Side-chain substitutions in a nanobody designed against phosphoribosyl-ATP pyrophosphatase

The target, phosphoribosyl-ATP pyrophosphatase, had this sequence: MGERTANVEPRPVGPVLEELAATIAGRWDADPEASYTVRLLKGPEDRVLKKVCEEAVEVALASKDGDHDHVRYEAADLVYHLMVCLERQGVSLEELAGELAARFK

The starting nanobody, numbered sequentially along its chain, was: QVQLVESGGGSAQPGGSLRLSCAVSGSGFTITLLGWFRQAPGKQRELVARIRVVNGKINYADSVKGRFTISRDNGWNTVYLQSNSLKPEDSAVYYCNVDAYDEATEKIYRYWGQGTQVTVSS

Backbone model:
Amino acid sequence: MGERTANVEPRPVGPVLEELAATIAGRWDADPEASYTVRLLKGPEDRVLKKVCEEAVEVALASKDGDHDHVRYEAADLVYHLMVCLERQGVSLEELAGELAARFK
Amino acid sequence: QVQLVESGGGSAQPGGSLRLSCAVSGSGFTITLLGWFRQAPGKQRELVARIRVVNGKINYADSVKGRFTISRDNGWNTVYLQSNSLKPEDSAVYYCNVDAYDEATEKIYRYWGQGTQVTVSS
């Protein structure tokens, strides 16, 4: 199991997610087959939908195991694939944030 | 395999209009991006307008916003560029561009038309 359990230094959430969203959106301009993200954006819809479901299950399994680093790893994969799904659907990170903020008390 | 045929180019006076068309044909593929690029002599090919098929989002180059409109038919067999308020700076060869997922190879390919000349007199 390669590098998924390596030490990871904490980073500010907002700037990292904004940078990731911009990076994903930029992949529309990339050459075909230039990266995994391009293949998800420009490939069949079910490819990204399947990954979202699979990574959600992996988060659940890692949580049942109580494996802190594995949960972090699988949660990052889930967030990434979810953000690719949102980009394909034209749902911005700002719209997502607005939806969540509307639920604050 | 995807084939692209542009038409509708020609000469125009400043302030005039042209409508470019691109017929898209072939089978065994799913189009994911449709658009128009242009290239003036001595310059790099640049984006003019593009549609993301999956969500319908359209991007325009700043230089054409408000003057050009990209559209397509319901079947995605033809993409159009309505070019209004033409300027001499719009003179270029206009290329239709498609990114398409080929179901047999499971890969995405980028296709270009042969180009259609647009000339706006100065």
């Amino acid at each position: 199991m390669g590098e998924r359990t390596a030490n990871v230094e904490p980073r500010p959430v907002g700037p990292v997610l904004e940078e990731l969203a911009a990076t994903i959106a930029g992949r529309w301009d990339a050459d075909p087959e230039a990266s995994y993200t391009v293949r998800l954006l420009k490939g069949p819809e079910d490819r990204v939908l399947k990954k979202v479901c699979e990574e959600a299950v992996e988060v659940a399994l890692a949580s049942k195991d109580g494996d802190h680093d594995h949960v972090r790893y699988e949660a990052a994969d889930l967030v990434y694939h979810l953000m690719v799904c949102l980009e394909r659907q034209g749902v911005s990170l700002e719209e997502l944030a607005g939806e969540l903020a509307a639920r604050f008390k | 395999q995807v084939q692209l045929v542009e038409s509708g180019g020609g000469s125009a006076q400043p302030g005039g209009s042209l409508r470019l068309s691109c017929a898209v044909s072939g089978s065994g593929f799913t189009i994911t991006l449709l658009g128009w690029f242009r290239q003036a002599p001595g310059k790099q090919r640049e984006l003019v307008a593009r549609i993301r098929v999956v969500n319908g989002k359209i991007n325009y180059a700043d230089s054409v916003k408000g003057r050009f409109t990209i559209s397509r038919d319901n079947g995605w067999n033809t993409v159009y560029l309505q070019s209004n308020s033409l300027k001499p700076e719009d003179s270029a060869v206009y290329y239709c561009n498609v990114d398409a997922y080929d179901e047999a190879t499971e890969k995405i390919y980028r296709y270009w038309g042969q180009g259609t000349q647009v000339t706006v007199s100065s």

All structures and binding outcomes described here were computed predictions, and none was measured experimentally.

The first round changed R to Q at position 52 and Y to D at position 101 of the nanobody. In CDR2, R52 had lain against the target's W28 and formed a salt bridge with its E87, while Y101 in CDR3 had covered the target's G43 and P44. The pair was expected to hurt binding badly. No reliable complex emerged, perhaps because glutamine lacks the positive charge and aspartate the broad ring, though neither loss was isolated.

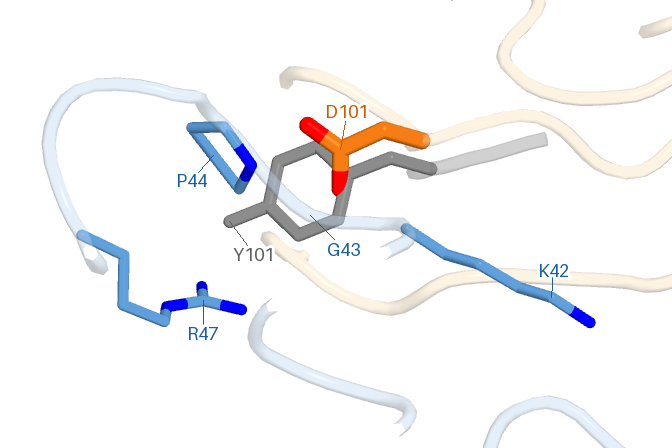
Y to D at position 101 near the target's K42, G43, P44 and R47, with the old side chain gray, the new one orange and target residues blue. In every panel, a dashed line is a polar contact in that particular model; some don't hold up in repeat predictions, and the text doesn't count them.

The second round substituted Y to P at position 101 and R to H at position 110, both in CDR3. Besides the tyrosine's contacts, this concerned an arginine that hydrogen-bonded to the target's A30 backbone, paired with D31 and touched P32, albeit near the like-charged K42. A large loss of binding was predicted. The variant could not be placed confidently; histidine may have been too short and too weakly charged for D31, and proline may have distorted the loop.

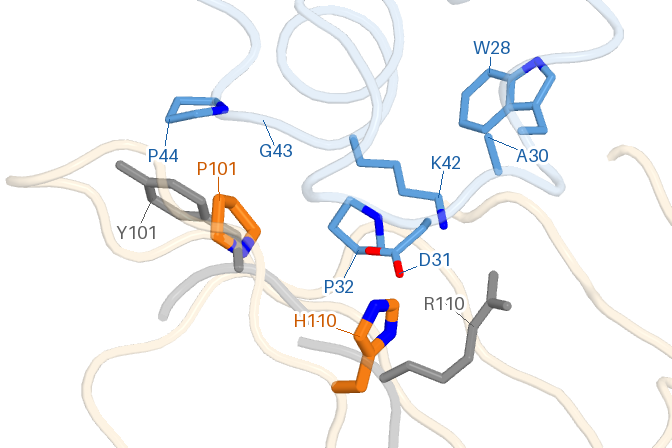
Y to P at position 101 and R to H at position 110, with the target's A30, D31, P32, K42, G43 and P44.

In the third round, R to K at position 50 replaced the CDR2 residue that formed a salt bridge with the target's D29. This was expected to hurt severely, and it left no dependable pose. Since the charge was retained, the site probably required arginine's longer reach or its flat guanidinium group, which can engage both oxygens of a carboxylate.

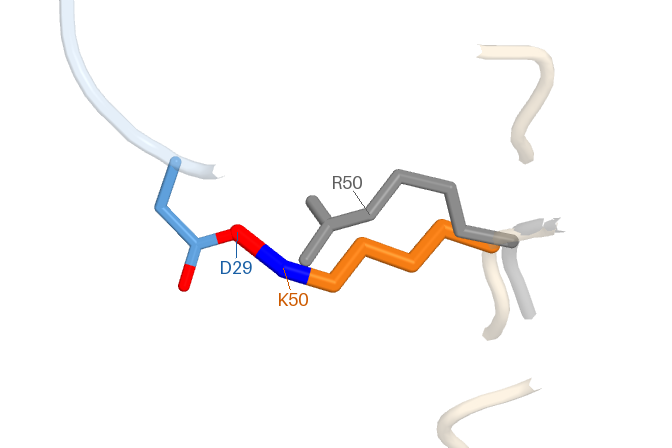
R to K at position 50 beside the target's D29.

The fourth round combined V to T at position 54 with N to S at position 55, in CDR2. V54 had rested on the target's W28 and R88, and N55 had hydrogen-bonded to the backbone of E87 and R88 while touching R88 and Q89. These substitutions were expected to help, and both entered the best design so far. T54 only grazed the target's R88 and Q89, and S55 lay against Q89. In CDR3, I108 gained contact with the target's G43, and K107 lost contact with its E33. These sparser CDR2 contacts did not explain the gain.

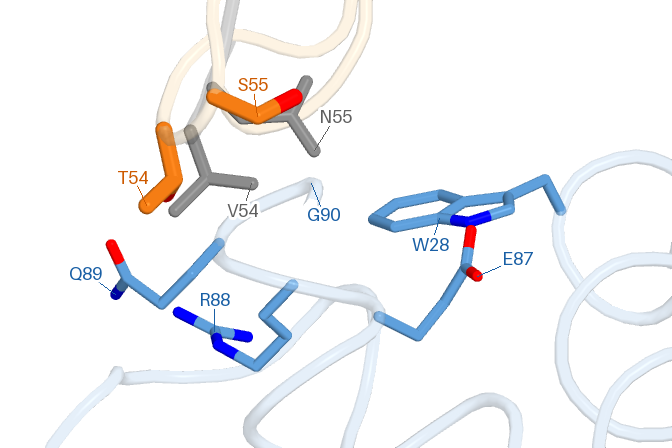
V to T at position 54 and N to S at position 55, with the target's W28, E87, R88 and Q89.

The fifth round introduced R to N at position 50 and R to E at position 52. Both arginines had leaned on the target's W28, pairing with D29 and E87 respectively. Predicted binding fell steeply. No credible arrangement was found, plausibly because the salt bridges were gone and a glutamate now faced an acidic patch.

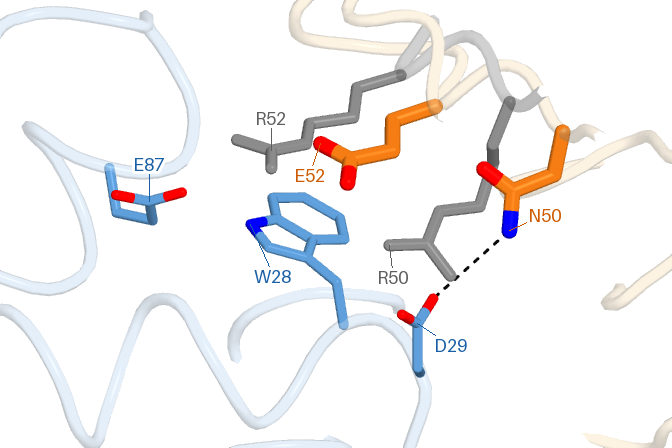
R to N at position 50 and R to E at position 52, with the target's W28, D29 and E87.

The sixth round tested T to Y at position 32 and R to L at position 52. T32, in CDR1, had touched the target's K42 and hydrogen-bonded to its backbone, while R52 had engaged W28 and E87. The combination was expected to do considerable harm, and its pose was uncertain. Leucine could not pair with E87, and tyrosine may have crowded K42.

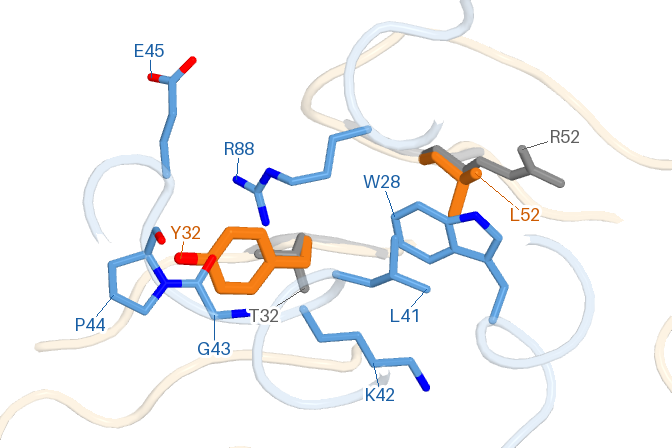
T to Y at position 32 and R to L at position 52, overlaid on the earlier pose near the target's W28, K42 and R88.

In the seventh round, S to N at position 55 restored the original residue where serine had touched the target's Q89. It was expected neither to help nor to hurt appreciably, so serine stayed. N55 regained its hydrogen bonds to the target's E87 and R88 backbone and touched R88, Q89 and G90, while T54 also bonded to the R88 backbone. Extra contacts thus brought no evident benefit, and the fourth round's gain probably came from position 54.

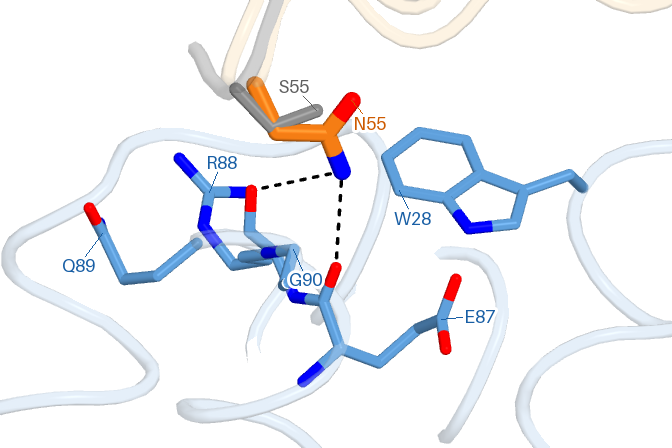
S to N at position 55 beside the target's E87, R88, Q89 and G90.

The eighth round made two CDR3 substitutions, E to Y at position 106 and Y to N at position 109. The old residues had merely brushed the target's R47 and P32, respectively. Together the changes were expected to hurt greatly, and no trustworthy complex resulted. Such light contacts hardly accounted for this, although either residue might have supported the loop's shape.

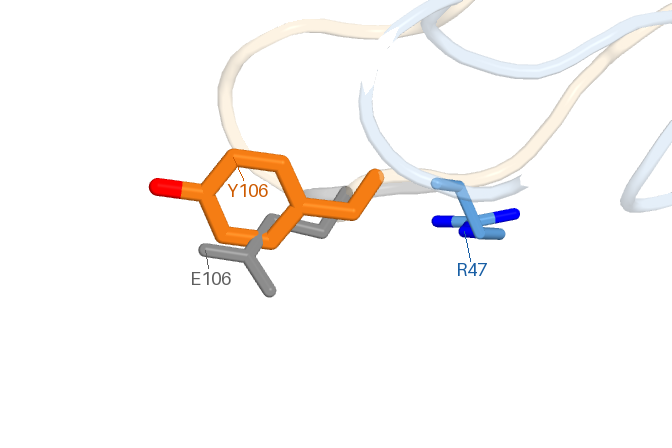
E to Y at position 106, overlaid on the earlier pose near the target's R47.

The ninth round paired T to M at position 32 with R to K at position 50, altering the residues that met the target's K42 and its W28 and D29, respectively. The prediction was again for much weaker binding, without a settled pose. Lysine alone had been as disruptive, so little could be inferred about methionine.

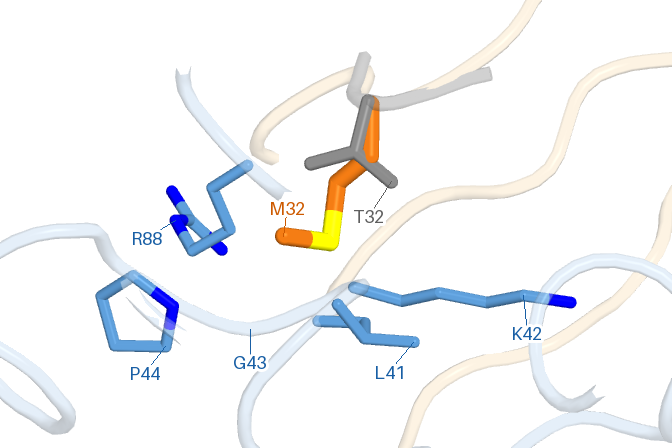
T to M at position 32, overlaid on the earlier pose near the target's L41, K42, G43 and P44.

The tenth round changed L to F at position 33, a CDR1 residue lying against the target's W28. This substitution was expected to hurt markedly. The nanobody no longer docked convincingly, suggesting that the space beside W28 suited a branched aliphatic side chain but could not accept a larger, rigid ring.

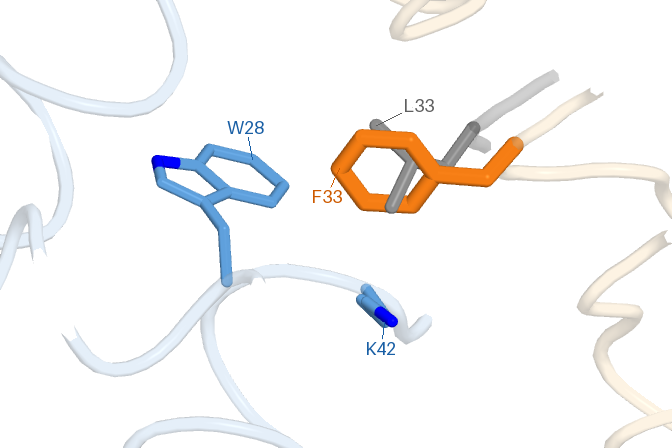
L to F at position 33 beside the target's W28 and K42.

In the eleventh round, T to D at position 32 accompanied Y to W at position 101. The old residues had met adjoining parts of the target, T32 at K42 and Y101 at G43 and P44. Modelled binding suffered heavily, and the placement was unreliable. Burying a charge near the target's backbone or enlarging the ring could each have been responsible.

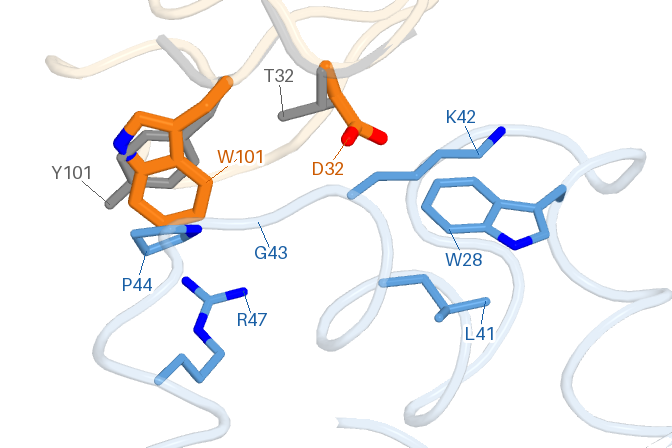
T to D at position 32 and Y to W at position 101, overlaid on the earlier pose near the target's K42, G43 and P44.

The twelfth round brought T to P at position 54 and S to N at position 55. T54 had skimmed the target's R88 and Q89, and S55 had touched Q89. The pair was expected to help and was carried forward. P54 nestled against the target's W28 and R88, while N55 hydrogen-bonded to the E87 and R88 backbone and contacted R88, Q89 and G90. Because asparagine alone had made little difference, proline was the likelier cause, perhaps by fitting its compact ring against W28 and stiffening the turn.

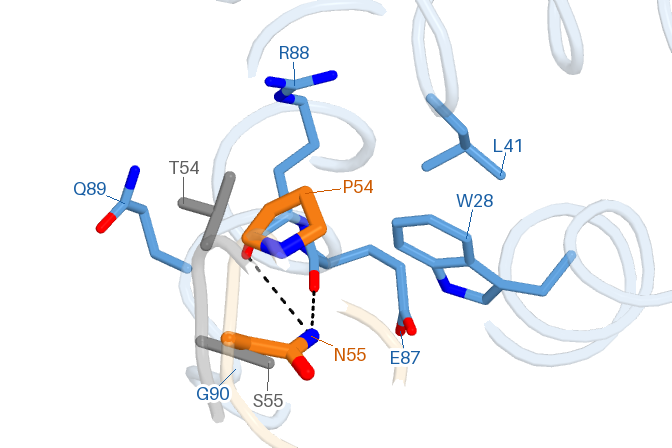
T to P at position 54 and S to N at position 55, with the target's W28, E87, R88, Q89 and G90.

The thirteenth round changed T to A at position 32, where threonine now touched the target's K42 without a hydrogen bond. Alanine was expected to help, and it joined the best design so far. It kept the K42 contact, so the contacts offered no explanation, but a smaller side chain may have fitted more easily and avoided burying an unpaired hydroxyl.

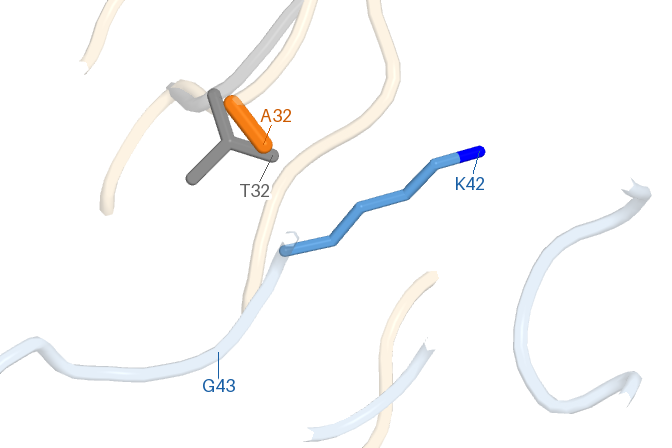
T to A at position 32 beside the target's K42 and G43.

In the fourteenth round, P to M at position 54 replaced the ring resting on the target's W28 and R88. This was expected to hurt, and proline was retained. M54 kept R88 but reached the target's E45 instead of W28, while N55 gained a hydrogen bond to the R88 backbone. A long, flexible chain apparently suited this turn less well than a compact ring.

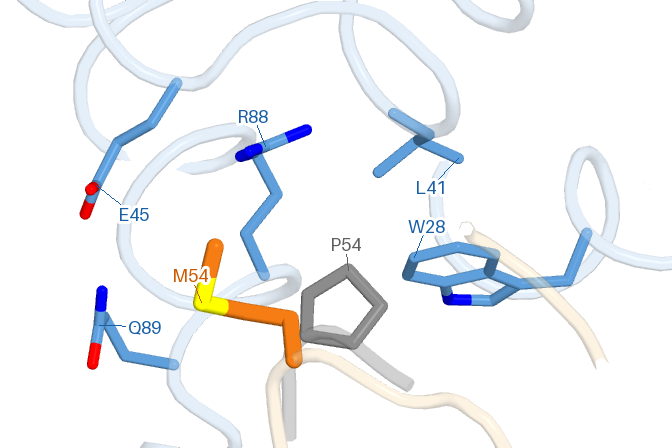
P to M at position 54 among the target's W28, E45 and R88.

The fifteenth round substituted D to V at position 99 and R to Y at position 110 in CDR3. D99 had formed a salt bridge with the target's K42, and R110 had engaged A30, D31 and P32. Severe harm to binding was expected, and no pose was well supported. Removing the repulsion between R110 and K42 presumably could not offset the lost charge pairs.

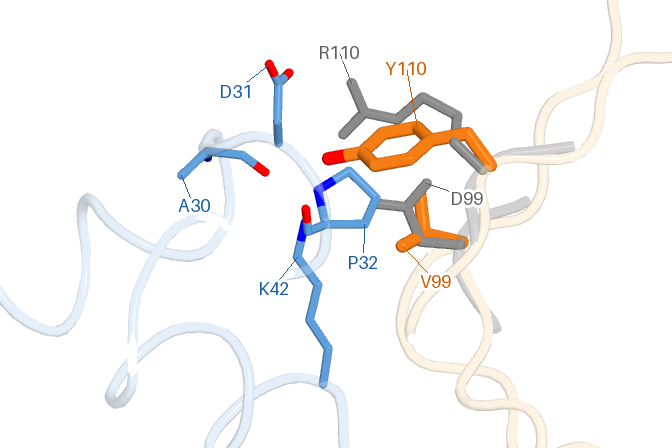
D to V at position 99 and R to Y at position 110, overlaid on the earlier pose near the target's A30, D31, P32 and K42.

The sixteenth round changed R to W at position 52, which had contacted the target's W28 and E87. It was expected to hurt substantially. W52 still lay against W28, but the E87 salt bridge vanished, and the nanobody's K57 and I108 lost contact with the target's G90 and R39, respectively. As with the other replacements here, the missing positive charge was a likely cause.

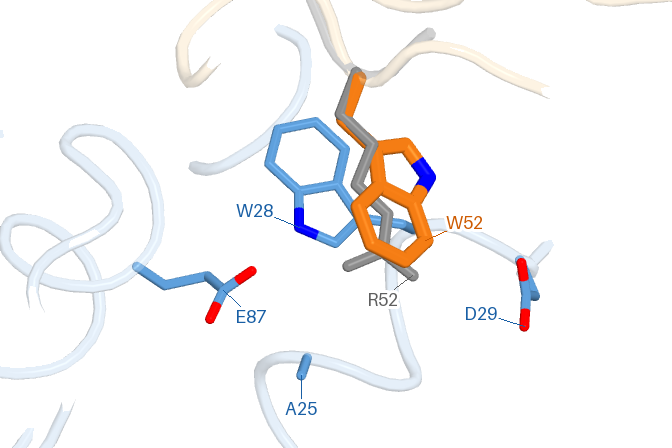
R to W at position 52 among the target's A25, W28, D29 and E87.

The best design overall came from the thirteenth round and differed from the start by T to A at position 32 and V to P at position 54. It was predicted to bind far better than the starting nanobody, with moderate confidence in its interface.

Its sequence was: QVQLVESGGGSAQPGGSLRLSCAVSGSGFTIALLGWFRQAPGKQRELVARIRVPNGKINYADSVKGRFTISRDNGWNTVYLQSNSLKPEDSAVYYCNVDAYDEATEKIYRYWGQGTQVTVSS

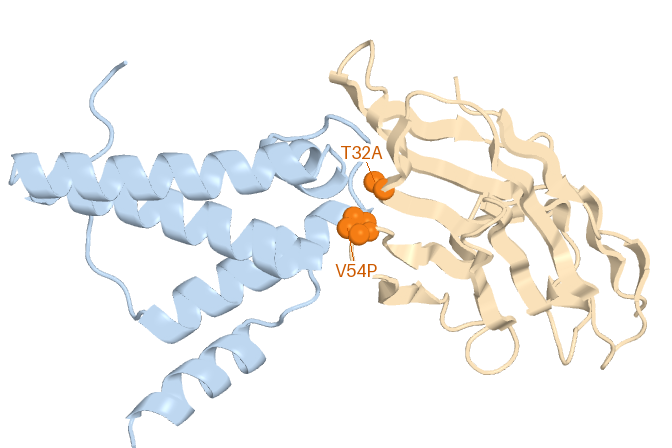
The final complex, with the target pale blue, the nanobody pale orange and the side chains that differ from the start as orange spheres.

The predictions favored a binder with arginines at positions 50 and 52 to meet the target's D29 and E87. Around the target's W28 they favored leucine at position 33 and proline at position 54, with a small alanine at position 32 against its K42. Position 55 accepted asparagine or serine when threonine preceded it. In CDR3, the favored design kept D99 opposite the target's K42, Y101 over G43 and P44, and R110 beside D31, although these were changed only in pairs. The untested I108 lay across the target's P32, R39 and K42. The predictions argued against lysine at position 50, phenylalanine at position 33, methionine at position 54, and giving up the arginine at position 52.